# Mutating a minibinder against a bacterial putative enoyl-CoA hydratase

The target is putative enoyl-CoA hydratase 1, from bacteria.

Target sequence: MSQQQRVEEIRQFYESGLVSDWHTAEQENINQFGRATGDEDWLHTDPERAARESPFSGTIAFGFWTIAMLTHLSRQAAGQDYPEGAQFGINYGFDRLRMMAPVRVGKRIRCHIRLLDVTPRGDSRILVKTENTIEIEGEEKPALVAEWLVMMFYPEQTG

Starting binder sequence: GIEEKRKELERMSIEEIEELLFIFSQSSRPMERYLKEQFGDDKEAQIKFAKLVQEVLERKKRER

Predicted complex (target, then binder):
């Protein structure tokens, strides 16, 4: 499969856009994330205090928890791990990332994915950029928008 | 006071109020510093205002 054919397969993979299933922001998962990252701020991890004192009348997810959810949500949206012919992909970073609204614990989120750019790199790699928008159920403003980079690895071509 | 701040909130756009809530959503420290600047050490007023911001936003969204 030529690099040009691989690019076309990637474009087809994202042609209509992808959407994940809904995922509920669970307090237990938020608390675990806080402990793992060393950030147990009461806005995120103390439901009783948040109910009394927070403007949100309850806890909210960490912004970085929502970013981390991109990996789960994107896999769910794709229904499979990789485009046709790809061996694997690696997380290659972001060109742009904007957190825009908080996710209240108990609310559902889902990710919408569309292709922004596909760039061949050498004979066996393709850099893929997608726009990832995490929707919050019932809200017009998304939790975040991320221009996410994945380097896709393919079998080397043999002459 | 709180009534003056309520009037200020009523004059703000939905987008401006959402920006304020976003600032409040980063961690407790930015919110607490903002509230102390506005209300000093009056914790009751601080909490009342924090909740009022969300209340006004929800009402404005229902009315548009």
């Amino acid at each position: 499969m030529s690099q040009q054919q691989r690019v076309e397969e990637i474009r087809q993979f994202y042609e209509s856009g992808l959407v994940s299933d809904w995922h509920t922001a669970e307090q237990e998962n938020i608390n675990q994330f806080g402990r793992a990252t060393g950030d147990e701020d009461w806005l995120h991890t103390d439901p009783e205090r948040a109910a009394r004192e927070s403007p949100f009348s309850g806890t909210i997810a960490f912004g970085f928890w929502t970013i981390a959810m991109l990996t789960h949500l994107s896999r769910q949206a794709a229904g499979q791990d990789y485009p046709e012919g790809a061996q694997f992909g690696i997380n290659y970073g972001f060109d742009r990332l904007r957190m825009m609204a908080p996710v209240r614990v108990g609310k559902r989120i889902r990710c919408h994915i569309r292709l922004l750019d596909v760039t061949p790199r050498g004979d066996s790699r393709i850099l893929v950029k997608t726009e990832n928008t995490i929707e919050i159920e019932g809200e017009e403003k998304p939790a975040l928008v991320a221009e996410w980079l994945v380097m896709m690895f393919y079998p080397e071509q043999t002459g | 006071g709180i009534e003056e701040k309520r009037k200020e909130l009523e004059r703000m756009s939905i987008e401006e109020i959402e920006e304020l809530l976003f600032i409040f959503s980063q961690s407790s420290r930015p919110m607490e510093r903002y509230l102390k600047e506005q209300f000093g050490d009056d914790k009751e007023a601080q909490i009342k205002f924090a909740k009022l911001v969300q209340e006004v936003l929800e009402r404005k969204k229902r009315e548009r």

All structures and binding outcomes here are computer predictions, not measurements.

## 1. K51E

K51E lowers computed binding, and the variant cannot be placed reliably on the target. In the parent, K51 on the binder's fourth helix hydrogen-bonds to the target's S57 and the backbone of its A51. Glutamate reverses the charge and cannot donate hydrogen bonds as lysine does, which probably explains the loss.

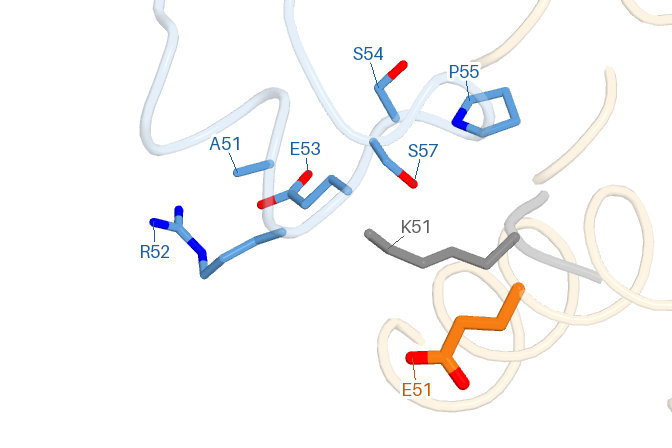
Binder mutation K51E beside target residues A51 to P55 and S57, with the old side chain gray, the new one orange and the target's residues blue. Each close-up shows one of several predicted models, with close polar atoms joined by dashes; the text follows the consensus of the predictions, so the two can differ.

## 2. I47V

With I47V, computed binding is essentially unchanged. Binder I47, also on helix 4, rests against target E53, and valine does the same. Both side chains are branched and nonpolar, and isoleucine's extra carbon seems dispensable. The parent stays as it is.

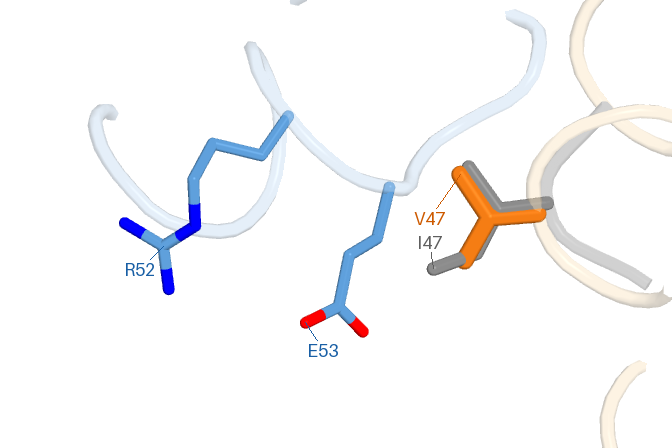
Binder mutation I47V near target R52 and E53.

## 3. Q54M

Q54M is favored by the calculation and becomes the new parent. On binder helix 4, glutamine's hydrogen bond to target R104 gives way to methionine lying against target P55 and F56. A flexible, nonpolar side chain plausibly suits these two rings better than an amide does.

Elsewhere, binder Q26 gains a backbone hydrogen bond to target H44, and binder K51 gains a hydrogen bond to the backbone of target S54. Binder S28 loses touch with target L43.

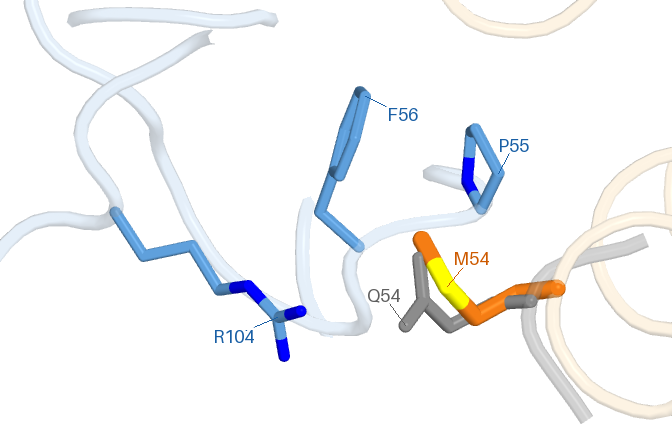
Binder mutation Q54M with target P55, F56 and R104.

## 4. S28N

S28N is expected to be a weaker binder than the parent. Binder S28, on helix 3, hydrogen-bonds to target D41 through both backbone and side chain, and leans on target W42. Asparagine keeps the backbone bond and reaches target L43, but its side chain merely presses against D41. The bond from binder Q26 to target H44 also disappears. Serine's short hydroxyl appears better placed to meet the aspartate.

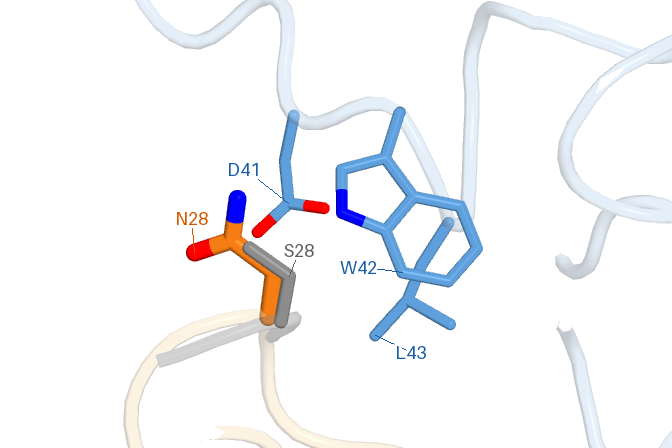
Binder mutation S28N with target D41, W42 and L43.

## 5. S25E+R29F

Computed binding goes down with S25E+R29F. On binder helix 2, glutamate sits against target F56 and P102 as serine did, bringing a charge to a nonpolar surface. Position 29, on helix 3, only grazes target D41 with either side chain. Binder L21 loses contact with target P55, and binder F22 with target M99. Crowding at 25 is a plausible cause, but the two mutations cannot be separated here.

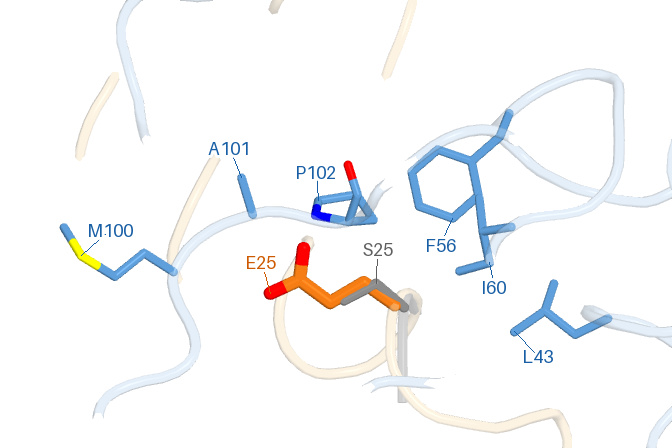
Binder mutation S25E among target L43, F56, I60, M100, A101 and P102.

## 6. F22Y

F22Y is about as likely to bind as the parent, by the model, and is not kept. Phenylalanine on binder helix 2 lies against target M99 and M100, whereas tyrosine only brushes M99. That this costs nothing evident suggests that close packing here is not essential.

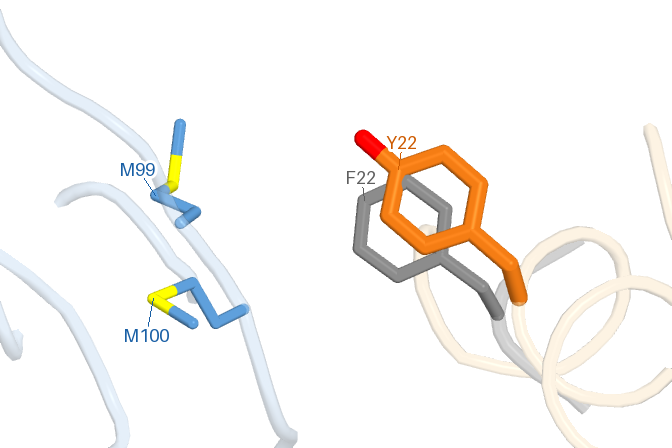
Binder mutation F22Y beside target M99 and M100.

## 7. F22L+S27N

The calculation neither favors nor disfavors F22L+S27N, so the parent stands. Leucine gives up the ring's packing against the target's methionines and just skims M100. In the binder loop after helix 2, S27 only grazes target D41, L43 and H44, while asparagine settles against D41. Binder L21 also loses target P55. Both mutations may be harmless, or their effects may cancel.

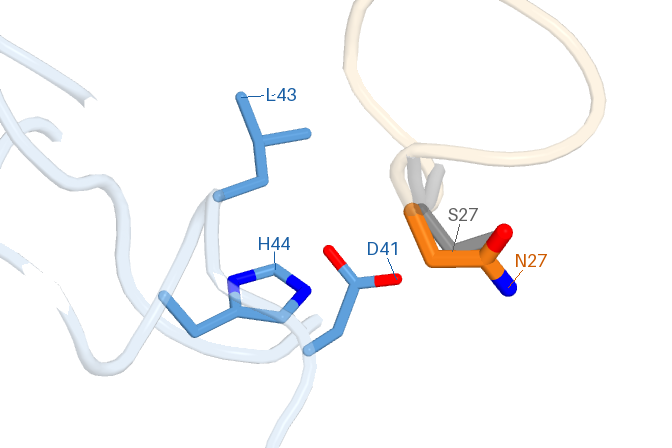
Binder mutation S27N near target D41, L43 and H44.

## 8. I47A

I47A is disfavored by the calculation. Alanine still meets target E53, but the hydrogen bonds from binder Q26 to target H44 and from binder K51 to the backbone of target S54 are lost. Since valine is tolerated, position 47 may need a certain nonpolar bulk to keep helix 4 seated.

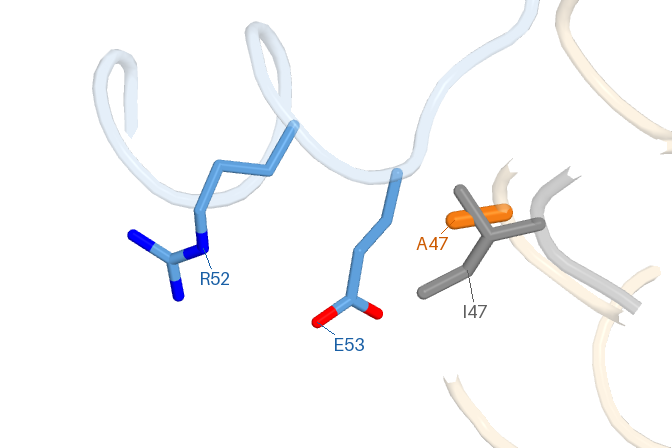
Binder mutation I47A near target R52 and E53.

## 9. K51N

Computed binding falls sharply with K51N. The parent's lysine lies along target S54 and hydrogen-bonds to target S57 and the backbones of A51 and S54. Asparagine makes only glancing contact with target R52, S54 and P55. Binder M31 also leaves target P55, although binder S28 gains a hydrogen bond to target W42. Taken with K51E, this suggests that the site needs lysine's reach and its charged amino group.

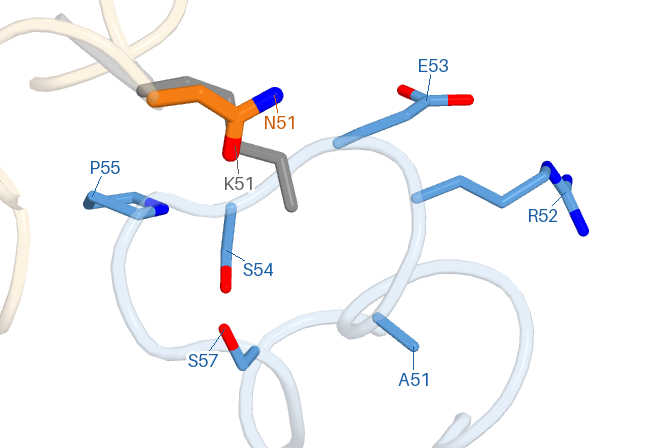
Binder mutation K51N beside target A51 to P55 and S57.

## 10. E18R+S27L

E18R+S27L is far less likely to bind, by the model, which finds no dependable arrangement for the complex. In the parent, E18 on binder helix 2 forms a salt bridge with target K141, so arginine would bring like charges together. Leucine would add a larger, oily side chain to the binder loop beside target D41, L43 and H44. Either change could be responsible.

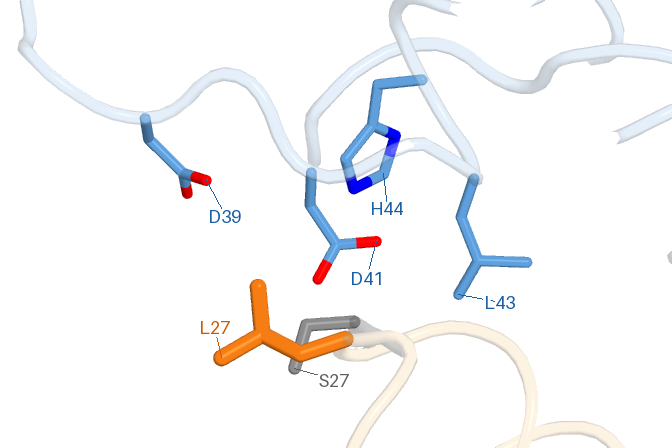
Binder mutation S27L near target D39, D41, L43 and H44.

## 11. I2L+P30V

Computed binding goes up with I2L+P30V, and both mutations pass into the parent. Neither position 2 on binder helix 1 nor position 30 on helix 3 touches the target consistently, before or after. Hydrogen bonds from binder Q26 to target H44 and from binder E32 to target W42 are actually lost, so the contacts do not explain the gain. An effect on the binder's own fold is possible, but neither mutation can be credited alone.

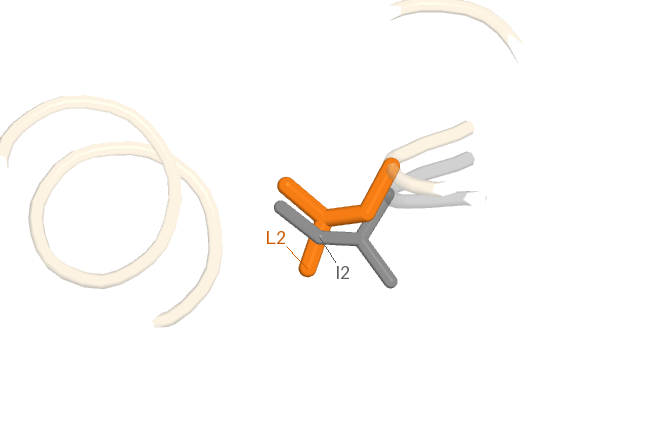
Binder mutation I2L, with no target residue close enough to be drawn.

## 12. S25N+K51I

The calculation strongly disfavors S25N+K51I and yields no trustworthy structure of the complex. Isoleucine cannot supply binder K51's hydrogen bonds to target A51, S54 and S57. Asparagine needs more room than binder S25 occupies against target F56 and P102. This variant alone cannot apportion the damage.

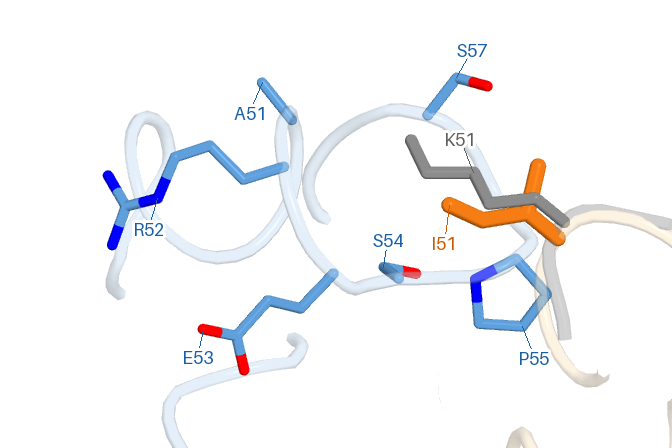
Binder mutation K51I beside target A51 to P55 and S57.

## 13. S25N

S25N by itself is expected to be a much weaker binder. Asparagine still contacts target F56 and P102, but binder F22 loses target A101, while binder K51 picks up target R52. The larger side chain may be nudging helix 2 out of place. Because this mutation suffices for a large drop, the previous variant says little about K51I.

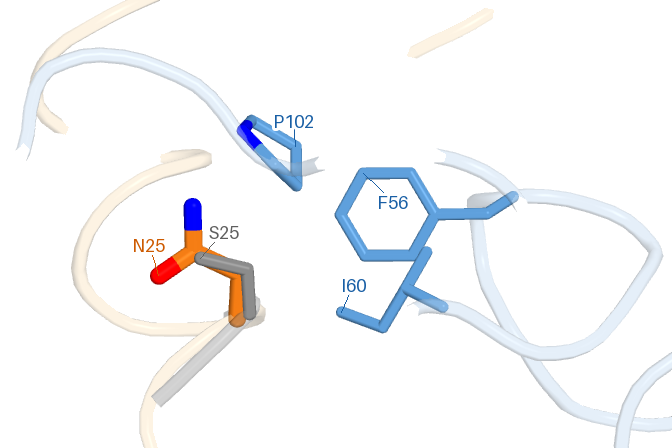
Binder mutation S25N with target F56, I60 and P102.

## 14. M54Q+R64F

M54Q+R64F is less likely to bind than the parent, by the model. Binder M54 lies against target P55, F56 and R104; glutamine keeps P55 and regains its hydrogen bond to R104, but gives up F56. At the binder's C-terminus, phenylalanine forfeits R64's salt bridge to target E140 and finds no lasting contact. The result agrees with variant 3, though undoing Q54M could account for it without any cost from R64F.

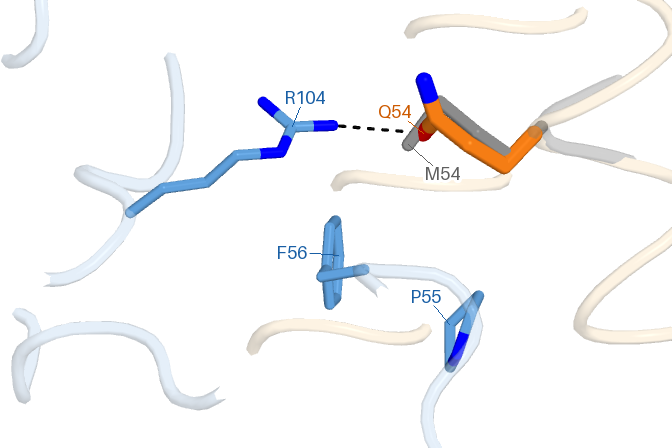
Binder mutation M54Q with target P55, F56 and R104.

## 15. A50K

A50K brings computed binding down. Binder A50, on helix 4, sits against target P55. Lysine keeps that contact and adds a hydrogen bond to the backbone of target E53, but binder M54 loses its hold on P55. A long side chain here may disturb the packing around the proline by more than the new bond repays.

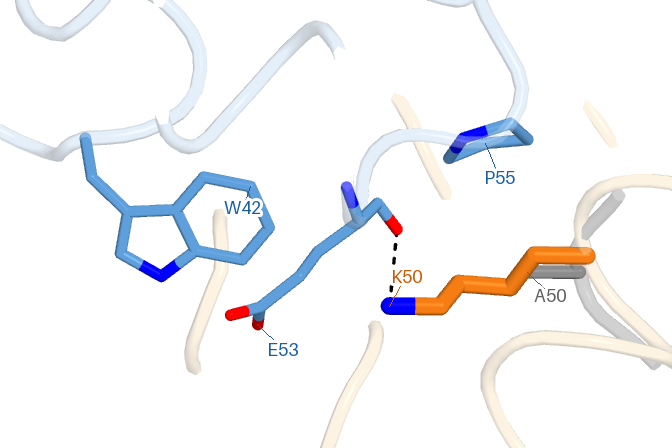
Binder mutation A50K with target W42, E53 and P55.

## 16. I47K+A50M

I47K+A50M is heavily disfavored by the calculation. Although lysine could in principle pair with target E53, it makes no stable contact where isoleucine did. Methionine stays on target P55, but binder L21 loses that proline, and binder K51 loses its bonds to the backbones of target A51 and S54. The drop fits a need for nonpolar bulk at 47 and a small residue at 50, without showing which matters more.

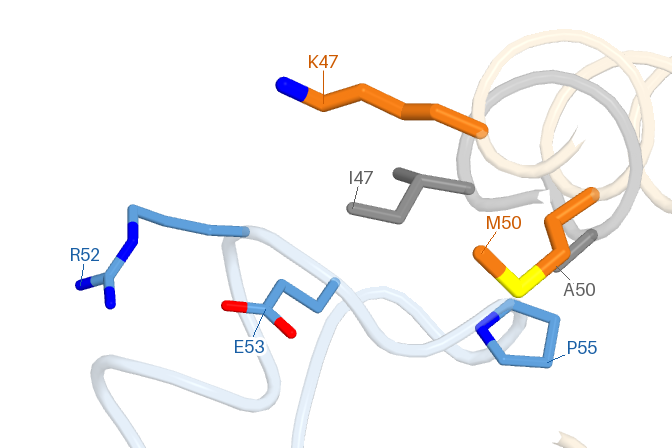
Binder mutations I47K and A50M with target R52, E53 and P55.

## 17. S25I

With S25I, computed binding drops steeply. Isoleucine touches target F56 and P102 and extends to I60, a seemingly good nonpolar match. Yet binder L21 loses target F56, and binder F22 loses target M99 and M100. Binder E32 regains its hydrogen bond to target W42 but comes close to the like-charged target E53. Acidic, neutral polar and nonpolar replacements at 25 all appear in disfavored variants, which points to size as the likely constraint.

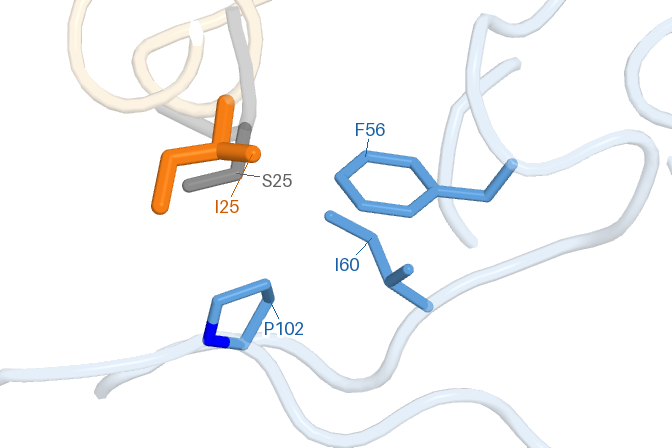
Binder mutation S25I with target F56, I60 and P102.

## 18. I23M

I23M is expected to be a stronger binder and is carried forward. Position 23, on binder helix 2, has no persistent target contact as either isoleucine or methionine. The visible change is that binder E32 recovers its hydrogen bond to target W42. Unbranched methionine suits a helix well and may adjust the binder's internal packing, but the contacts leave the cause uncertain.

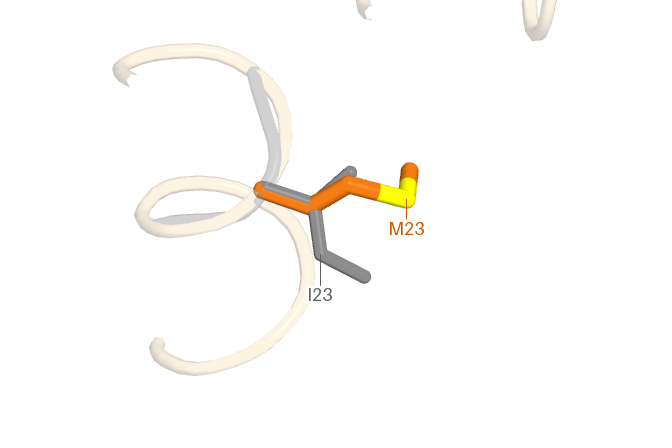
Binder mutation I23M, with no target residue close enough to be drawn.

## The resulting design

The best design overall is I2L+I23M+P30V+Q54M. By the model, it is far more likely to bind than the starting sequence, and its interface is predicted with confidence. Of the mutated residues, only M54 consistently touches the target. Nearby, binder E58 now forms a salt bridge with target R104, the former partner of binder Q54.

Final binder sequence: GLEEKRKELERMSIEEIEELLFMFSQSSRVMERYLKEQFGDDKEAQIKFAKLVMEVLERKKRER

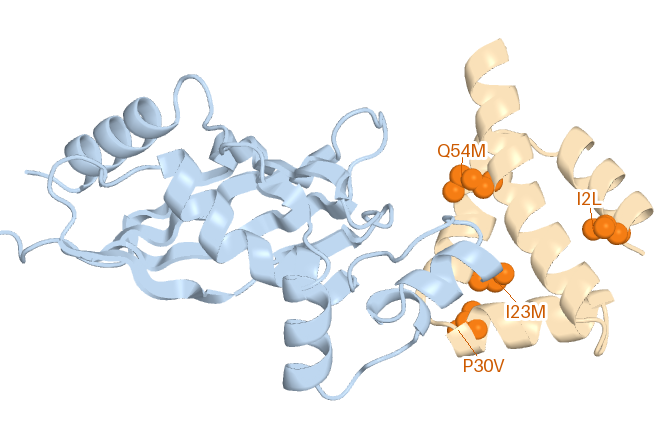
The whole final complex, with the target pale blue, the binder pale orange and the side chains that differ from the start as orange spheres.

## What this target wants from a binder

The predictions favor nonpolar cover for the target's P55 and F56, supplied by binder L21, F24, M31, A50 and M54. Methionine is preferred to glutamine at 54. Small residues appear to let the helices sit close: serine at binder position 25, against target F56 and P102, and alanine at 50. Position 47 does best with a branched nonpolar side chain, either isoleucine or valine, while position 22 tolerates tyrosine as well as phenylalanine.

Among polar contacts, the calculations favor lysine at binder position 51, reaching target S57 and the backbones of A51 and S54, and serine at 28, bonding to target D41. Salt bridges join binder E18, E32, E58 and R64 to target K141, R49, R104 and E140 respectively, although none is tested in isolation.

The changes to avoid, by the model, are enlarging binder positions 25, 28 or 50, shrinking 47 to alanine, and replacing K51 with a shorter or acidic residue. A new contact can cost its neighbors theirs, and positions away from the interface are also worth exploring, since computed binding can rise there too.